The target was the ferredoxin subunit of a non-heme iron oxygenase from Betaproteobacteria. Its site combined a short helix with neighboring strands and loops, and the binder was a 119-residue nanobody.

Target sequence: MNTNWTDLMPLTDSFEGEVVRVELANKNLAIYQINGKVYCTDNQCTHGNALLSDGVIDGYEIECPFHQGRFDIRDGRVMCDPAEKALKSYPILIKEDRIWVDLN

Starting nanobody: EVQLVESGGGLVQPGGSLRLSCAASGFTIGDIYMSWVRQAPGKGLEWVSYIYGEEGAINYADSVKGRFTISRDNSKNTLYLQMNSLRAEDTASYYCARGFDRKGRFGVWGQGTLVTVSS

The two are predicted to dock like this:
């Protein structure tokens, strides 16, 4: 069912080893390409007022730029201190050469 | 271990055709970006084409559109590039790579296979 999918960005704007921000009316999202696959999480670090799109990717982990907490990009789980609360991760769908996300 | 091995390069006359192959091991290619990139002598890396996801979403650089065709055989875990109407400017080492990046920043790519287009 396609009614809950939100159009995010062209496939051609996602790059290996990079994270980009997509800002929607009620959501700020981080979009990653790691080992050829696209992932999506909330962009707000759960530890502080930092955006993960400004952070550093290391393997499947994203490091928050201010306090160096780490999260697994694939499912949002906490990987190290000082992070304590997981990120929300979202399913991705590819349609019409664009990346779509299920925010529900 | 993760590995990509290209083959199929060689010397060909202008207007000719070649088919490149890329055998992947250590990971499955069918649901990710896979790319062809090339490097002409003395030049930087140029992205050529990608195929992405189970749907097989495909894109090409303008310089090769209409002449090159990317494809894959998921049962053999192998990526292909069919190159037709070859020109001297297509002379390059051709690499397959996991992922998509226009600046050539790939973590996994093969040793390359040389294509020379010369009369």
């Amino acid at each position: 069912m396609n009614t809950n999918w939100t159009d995010l960005m062209p496939l051609t704007d996602s790059f290996e080893g990079e994270v980009v921000r997509v800002e929607l009316a009620n959501k700020n999202l981080a979009i990653y390409q790691i080992n050829g696959k696209v992932y999506c999480t909330d962009n707000q670090c759960t530890h502080g007022n930092a955006l993960l799109s400004d952070g550093v990717i290391d393997g499947y982990e994203i490091e928050c730029p201010f306090h160096q907490g780490r999260f697994d990009i694939r499912d949002g789980r906490v990987m190290c201190d000082p992070a304590e609360k997981a990120l929300k991760s979202y399913p991705i769908l590819i349609k019409e050469d664009r990346i779509w996300v299920d925010l529900n | 271990e993760v590995q990509l091995v290209e083959s199929g390069g060689g010397l060909v006359q202008p207007g000719g055709s070649l088919r490149l192959s890329c055998a992947a091991s250590g990971f499955t290619i069918g649901d990710i970006y896979m790319s062809w990139v090339r490097q002409a002598p003395g030049k930087g890396l140029e992205w050529v084409s990608y195929i992405y996801g189970e749907e097989g979403a495909i894109n090409y650089a303008d310089s090769v559109k209409g002449r090159f065709t990317i494809s894959r055989d998921n049962s053999k875990n192998t990526l292909y590039l069919q190159m037709n109407s070859l020109r001297a400017e297509d002379t390059a080492s051709y690499y397959c790579a996991r992922g998509f990046d226009r600046k050539g920043r790939f973590g996994v790519w093969g040793q390359g296979t040389l294509v020379t287009v010369s009369s």

Numbering ran sequentially along each chain, not by an antibody scheme. All structures and binding effects came from computer prediction, not measurement. Each step made replacements in the template, the best design up to that point.

## Step 1

The binder received lysine in place of Ala57, which grazed target Leu11 and Asp97, and leucine in place of Phe100, which lay against target Thr12 and Phe15. Predicted binding was much weaker, and the starting design remained the template. No reliable pose emerged to show which replacement mattered.

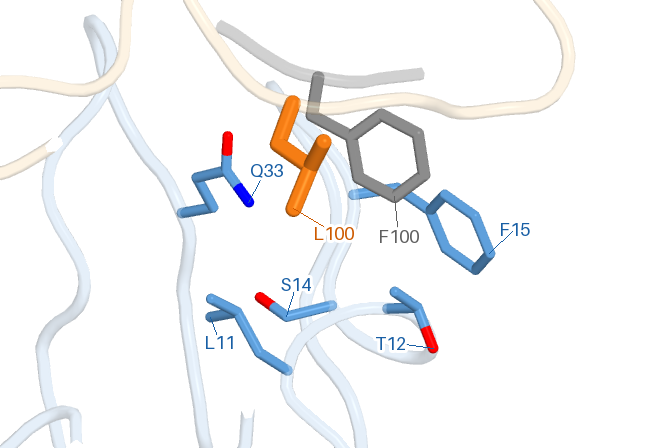
Leucine in place of Phe100 near target Leu11, Thr12 and Phe15, with the old side chain gray, the new one orange and target residues blue. Dashes in these pictures mark polar contacts in a single prediction; some don't hold up in repeat predictions, and the text doesn't count them.

## Step 2

Glutamate was put in place of both Ile32, which contacted target Gly36 and Lys37, and Tyr50, which covered target Leu11 and Thr12. The pair made predicted binding far weaker and was dropped. The pose was uncertain, but burying charge at formerly nonpolar contacts was plausibly costly.

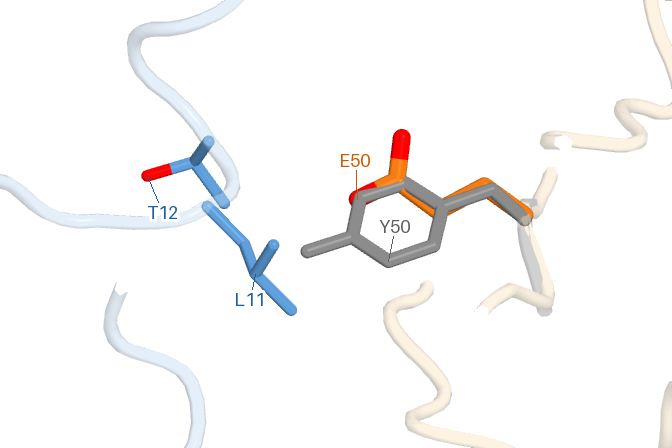
Glutamate in place of Tyr50, laid onto the template's pose beside target Leu11 and Thr12.

## Step 3

This step placed phenylalanine in place of Tyr50, tryptophan in place of Tyr52 and serine in place of Arg98. The tyrosines shared target Leu11, Tyr52 also reached target Val38 and Ile94, and Arg98 hydrogen-bonded to target Asn35. Predicted binding became much weaker. Without a dependable pose, no single cause stood out.

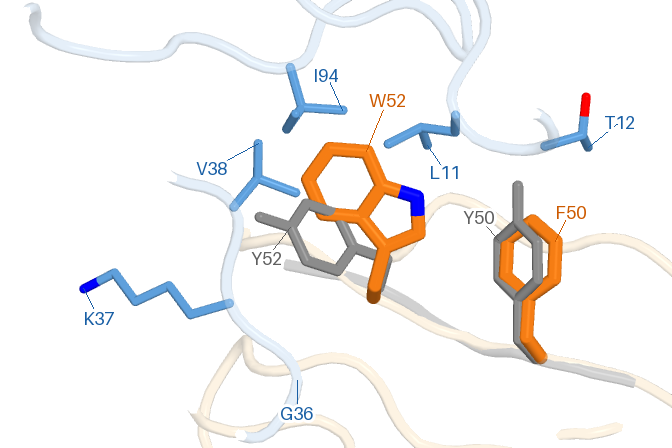
Tryptophan in place of Tyr52 and phenylalanine in place of Tyr50, overlaid on the template's pose near target Leu11, Val38 and Ile94.

## Step 4

Glutamate went in place of Tyr33, which contacted target Leu11, Gln33 and Gly36, and arginine in place of Gly99, which skimmed target Glu16, Gln33 and Gly36. Far weaker binding was predicted, with no settled pose. Two charged side chains may have been hard to accommodate so near the target's backbone.

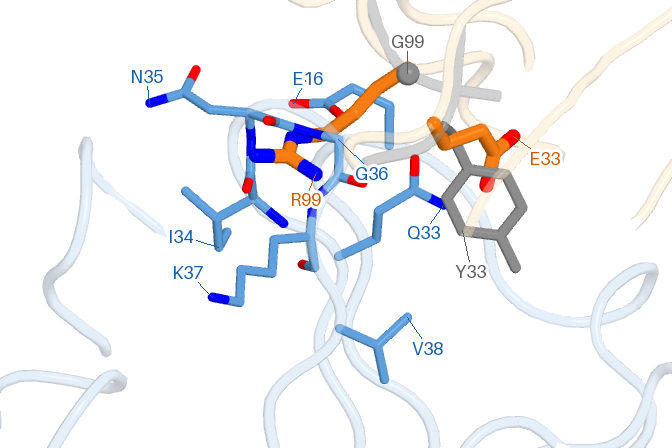
Glutamate in place of Tyr33 and arginine in place of Gly99, set on the template's pose near target Glu16, Gln33 and Gly36.

## Step 5

The binder took serine in place of both Ile32 and Ala57, and valine in place of Glu55. Ile32 rested on target Gly36 and Lys37, while the others were marginal contacts, Glu55 brushing target Ile94. Predicted binding was much weaker and the pose unresolved. Losing the isoleucine's nonpolar bulk was one possible cause.

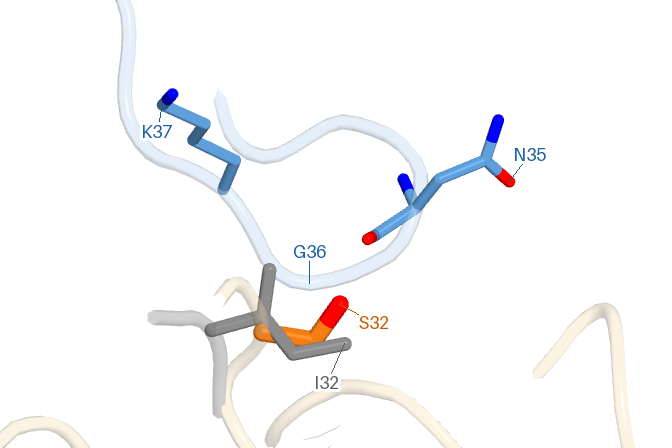
Serine in place of Ile32, laid onto the template's pose beside target Gly36 and Lys37.

## Step 6

Serine in place of Arg98, the partner of target Asn35, was tested alone. It sufficed to make predicted binding far weaker. No trustworthy pose remained, but serine was probably too short to reproduce the arginine's hydrogen bond and packing.

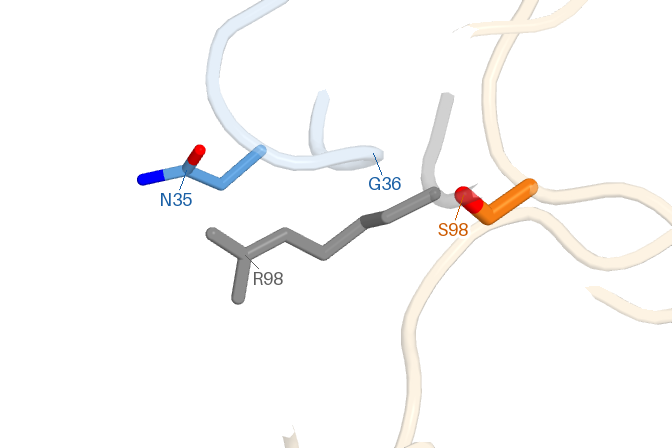
Serine in place of Arg98 near target Asn35 and Gly36.

## Step 7

The sole replacement was isoleucine in place of Tyr33, which packed against target Leu11, Gln33 and Gly36 and hydrogen-bonded to the backbones of Leu11 and Gly36. Predicted binding was weaker, so the template stayed. The pose was uncertain, though isoleucine lacked the tyrosine's reach and hydroxyl, which may have mattered in these surroundings.

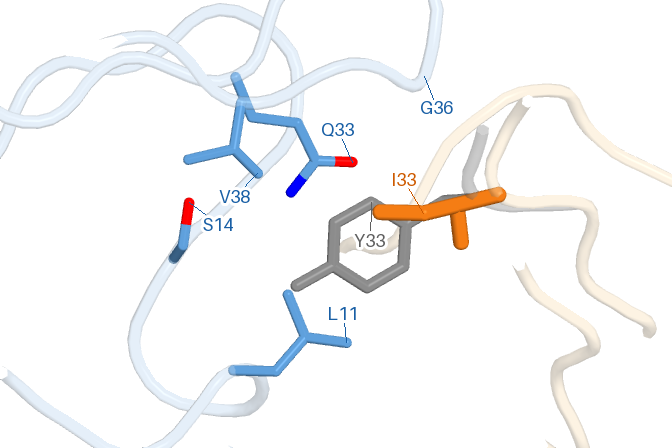
Isoleucine in place of Tyr33 among target Leu11, Gln33 and Gly36.

## Step 8

Lysine in place of Arg98, at target Asn35, accompanied methionine in place of Gly99, near target Glu16. The result was much weaker predicted binding without a clear pose. Keeping the positive charge did not protect this variant, although crowding by methionine could equally have been responsible.

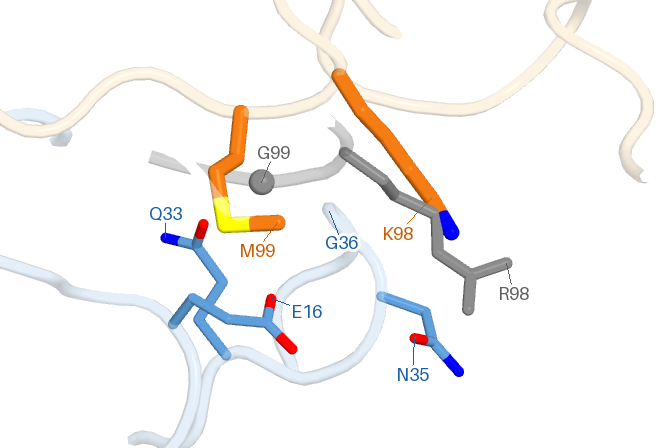
Lysine in place of Arg98 and methionine in place of Gly99 near target Glu16, Gln33 and Asn35.

## Step 9

Asparagine was introduced in place of Tyr52, which contacted target Leu11, Val38 and Ile94, and isoleucine in place of Phe100, beside target Thr12 and Phe15. Predicted binding was far weaker, with no credible pose. Asparagine was probably a poor cover for that hydrophobic patch, but its effect was not isolated.

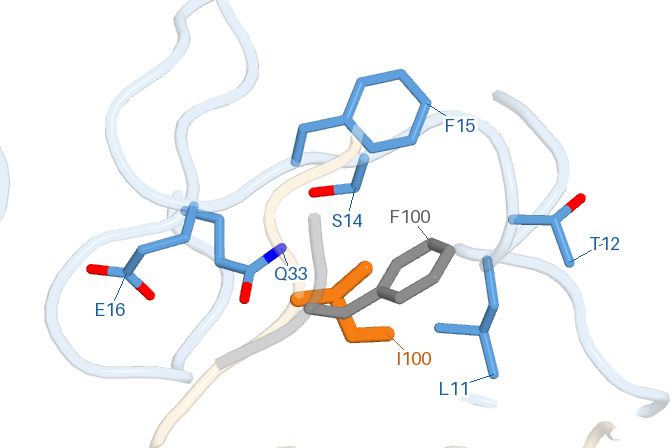
Isoleucine in place of Phe100, overlaid on the template's pose near target Thr12 and Phe15.

## Step 10

The binder carried tyrosine in place of Ile58, which only grazed target Asp97. Much weaker binding was predicted, and the pose became unreliable. So marginal a contact did not explain the loss.

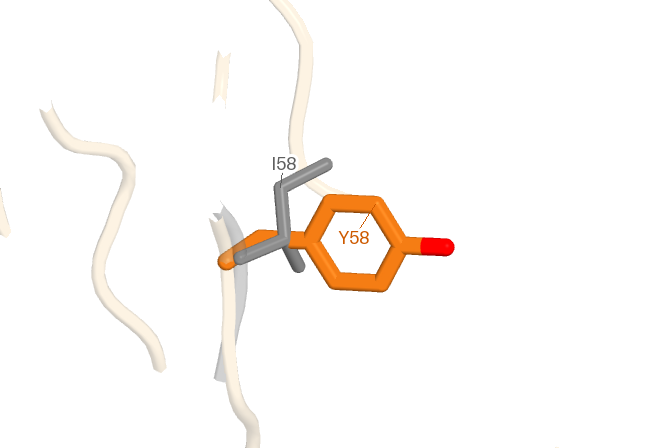
Tyrosine in place of Ile58 on the template's pose, with no target residue close enough to be drawn.

## Step 11

Lysine went in place of Arg105, which formed a salt bridge with target Glu18. Predicted binding was stronger, and this variant became the template. Lysine preserved the salt bridge, so the contacts offered no evident reason for the gain.

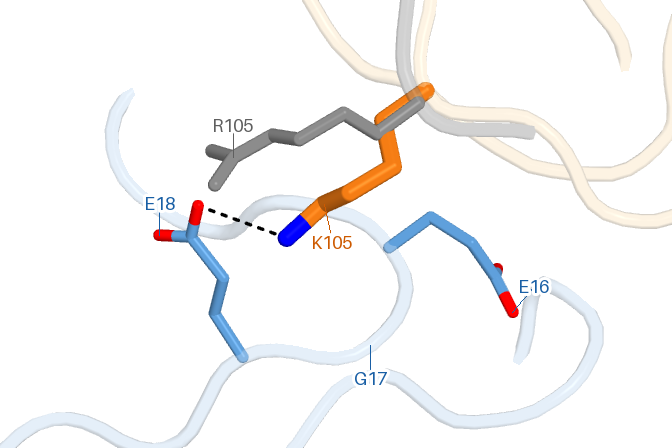
Lysine in place of Arg105 near target Glu16, Gly17 and Glu18.

## Step 12

This step combined phenylalanine in place of Ile32, serine in place of Glu55 and glutamate in place of Arg98. The old residues had respectively touched target Gly36 and Lys37, brushed Ile94 and hydrogen-bonded to Asn35. Predicted binding was much weaker and the pose indeterminate. Removing Arg98, already costly alone, probably contributed.

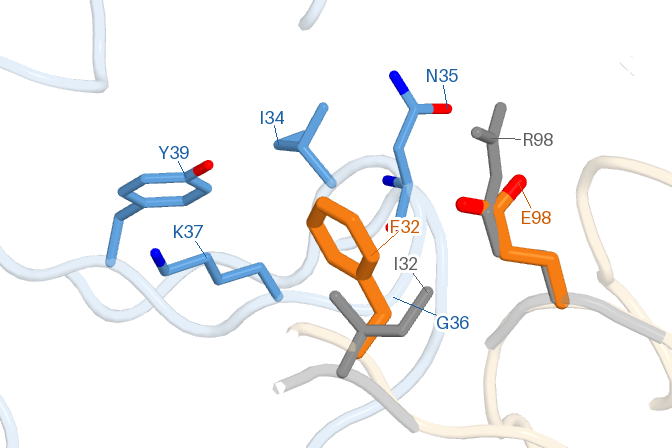
Phenylalanine in place of Ile32 and glutamate in place of Arg98, laid onto the template's pose near target Asn35, Gly36 and Lys37.

## Step 13

The binder's CDR1 loop received glutamate in place of Asp31, threonine in place of Ile32 and tryptophan in place of Tyr33. Asp31 had formed a salt bridge with target Lys37, and the other two flanked target Gly36. Together they gave far weaker predicted binding and no reliable pose. Tryptophan may have been too bulky, though three neighbors changed at once.

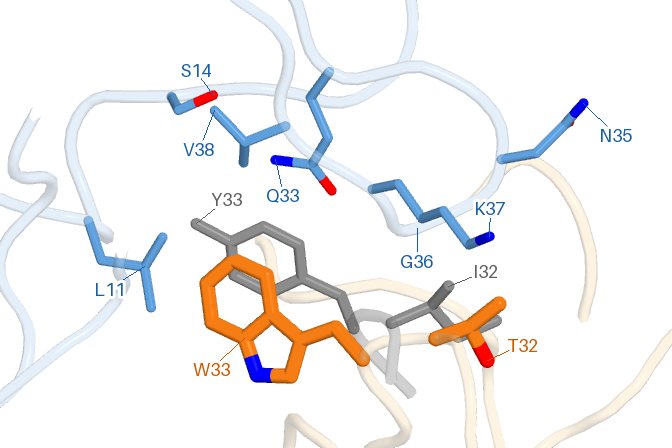
Tryptophan in place of Tyr33 and threonine in place of Ile32 near target Leu11, Gly36 and Lys37.

## Step 14

Aspartate in place of Ile32, at target Gly36 and Lys37, joined phenylalanine in place of Tyr50, at target Leu11 and Thr12, and methionine in place of the peripheral Glu55. Predicted binding was much weaker, with the pose unresolved. Despite the nearby lysine, aspartate may have been a poor substitute for nonpolar packing.

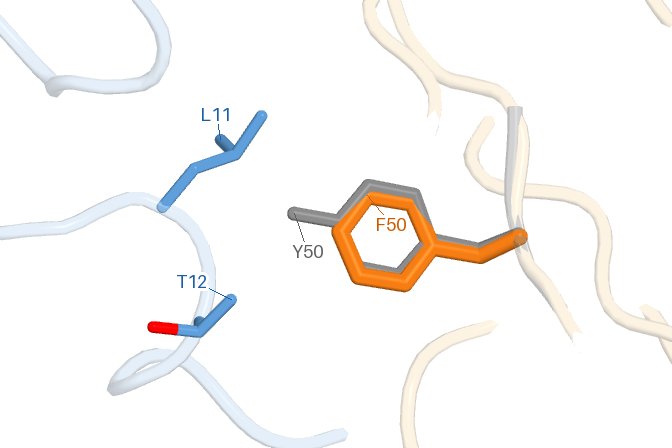
Phenylalanine in place of Tyr50, set on the template's pose beside target Leu11 and Thr12.

## Step 15

Isoleucine in place of Tyr33 was paired with leucine in place of Phe100. The two rings had contacted target Leu11, Gln33 and Gly36, and target Thr12 and Phe15, respectively. Predicted binding was much stronger, and the variant became the template.

Ile33 kept the backbone hydrogen bond and packing with target Gly36. Leu100 now lay against target Leu11, retaining its backbone's bonds to target Glu16 and Gln33. Binder Tyr50 and Tyr52 gained hydrogen bonds to target Asp97, while Tyr52 left target Val38 and binder Asp31 lost its salt bridge.

Both replacements had appeared in weaker designs, Ile33 alone and Leu100 with Lys57. Shrinking both rings together may have let the binder reseat, with Leu100 covering the target leucine that position 33 released. Binder Lys105 was also absent from those earlier variants and could have contributed.

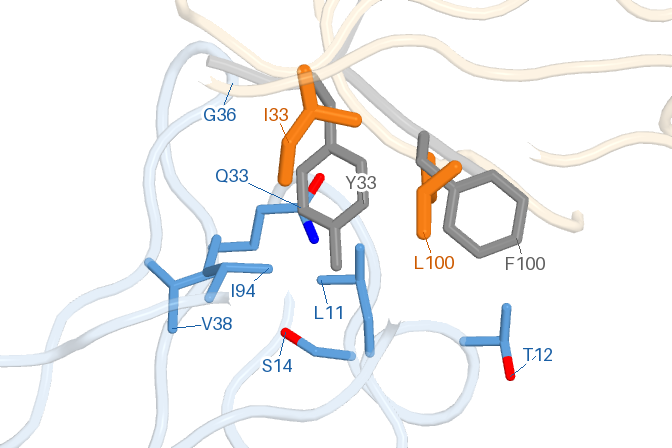
Leucine in place of Phe100 and isoleucine in place of Tyr33 around target Leu11, Gln33 and Gly36.

## Step 16

Valine was put in place of both Ile32 and Ile33, which lay against target Gly36, and asparagine in place of Asp101, which skimmed target Phe15. Far weaker binding was predicted, and the variant was set aside. The valines kept their contacts, but binder Tyr52 lost its packing on target Leu11 and its hydrogen bonds to target Asp97. The shorter side chains may have shifted the binder's seating.

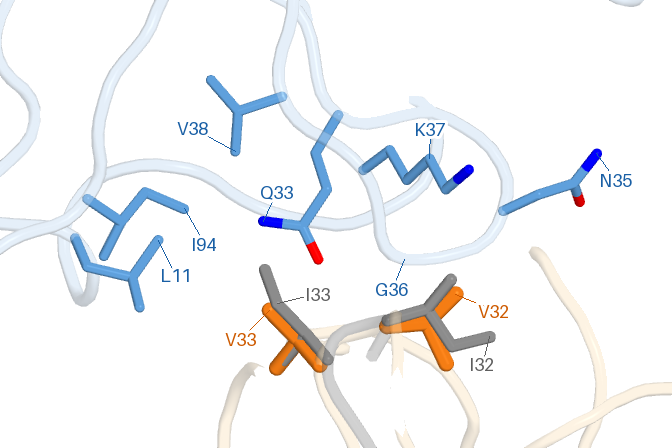
Valine in place of Ile32 and Ile33 near target Gly36 and Lys37.

## Step 17

The binder received phenylalanine in place of Tyr50, serine in place of Asp101 and histidine in place of Phe106. Tyr50 had covered target Leu11 and Thr12 and bonded to Asp97, Asp101 had grazed target Phe15, and Phe106 had contacted target Glu16, Gly17 and Glu18. Predicted binding was stronger, and all three were carried forward.

Phe50 kept the packing, and binder Asn59 took up a hydrogen bond to target Asp97, perhaps compensating for the missing hydroxyl. Ser101 and His106 made only glancing contact. Removing a negative charge near an acidic target loop may have helped, but no replacement could be credited individually.

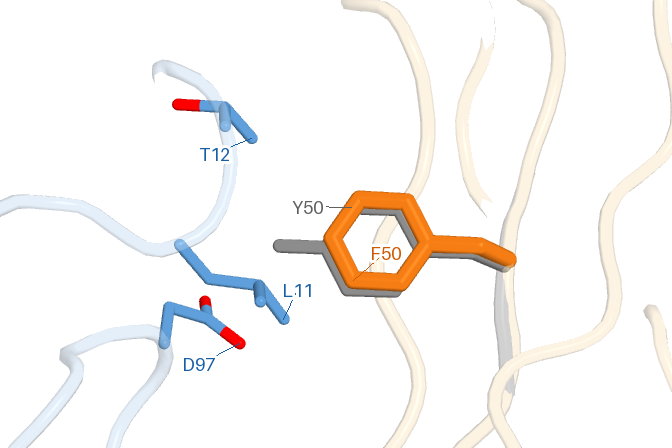
Phenylalanine in place of Tyr50 near target Leu11, Thr12 and Asp97.

## Step 18

Glutamine went in place of Tyr52, which packed against target Leu11 and Ile94 and hydrogen-bonded to both the backbone and side chain of target Asp97. Predicted binding was much weaker, leaving the template unchanged. Gln52 retained only the Ile94 contact, although binder Ile33 now reached target Leu11. Tyrosine's combination of ring and hydroxyl apparently suited this partly hydrophobic, partly polar spot.

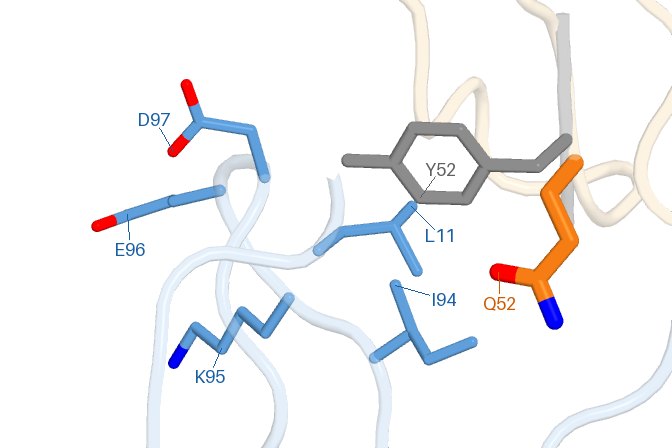
Glutamine in place of Tyr52 near target Leu11, Ile94 and Asp97.

## The final design and the target's preferences

The best design came from step 17, with a confidently modelled interface and much stronger predicted binding than the start. It carried Ile33, Phe50, Leu100, Ser101, Lys105 and His106.

Final nanobody: EVQLVESGGGLVQPGGSLRLSCAASGFTIGDIIMSWVRQAPGKGLEWVSFIYGEEGAINYADSVKGRFTISRDNSKNTLYLQMNSLRAEDTASYYCARGLSRKGKHGVWGQGTLVTVSS

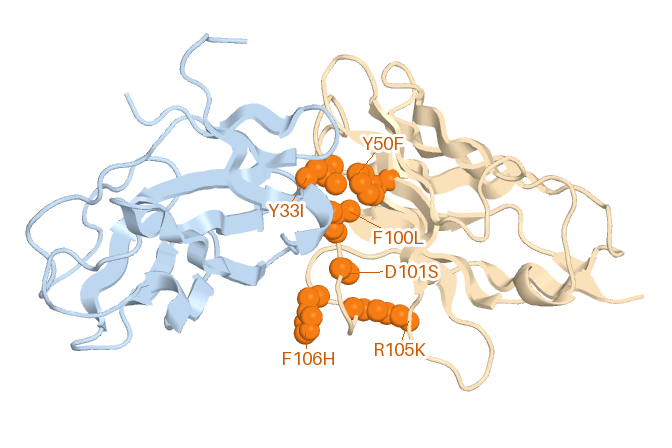
The final complex, with the target pale blue, the binder pale orange and side chains that differ from the start as orange spheres.

The predictions favored hydrophobic cover for target Leu11, supplied by binder Phe50, Tyr52 and Leu100, with Tyr52 and Asn59 hydrogen-bonding to target Asp97. They favored isoleucines at binder positions 32 and 33 against the target's Gly36 loop, although Ile33 was an improvement only alongside Leu100 and Lys105. Binder Arg98 held target Asn35, binder Arg102 met target Phe15 and Glu18, and backbone hydrogen bonds anchored positions 33 and 100.

The predictions disfavored serine at binder position 98, glutamine at 52 and tyrosine at 58, each tested alone. Every variant that altered Ile32, Tyr52, Arg98 or Gly99, or put an acidic side chain at 33 or 50, also had weaker predicted binding, though most of that evidence came from combined replacements.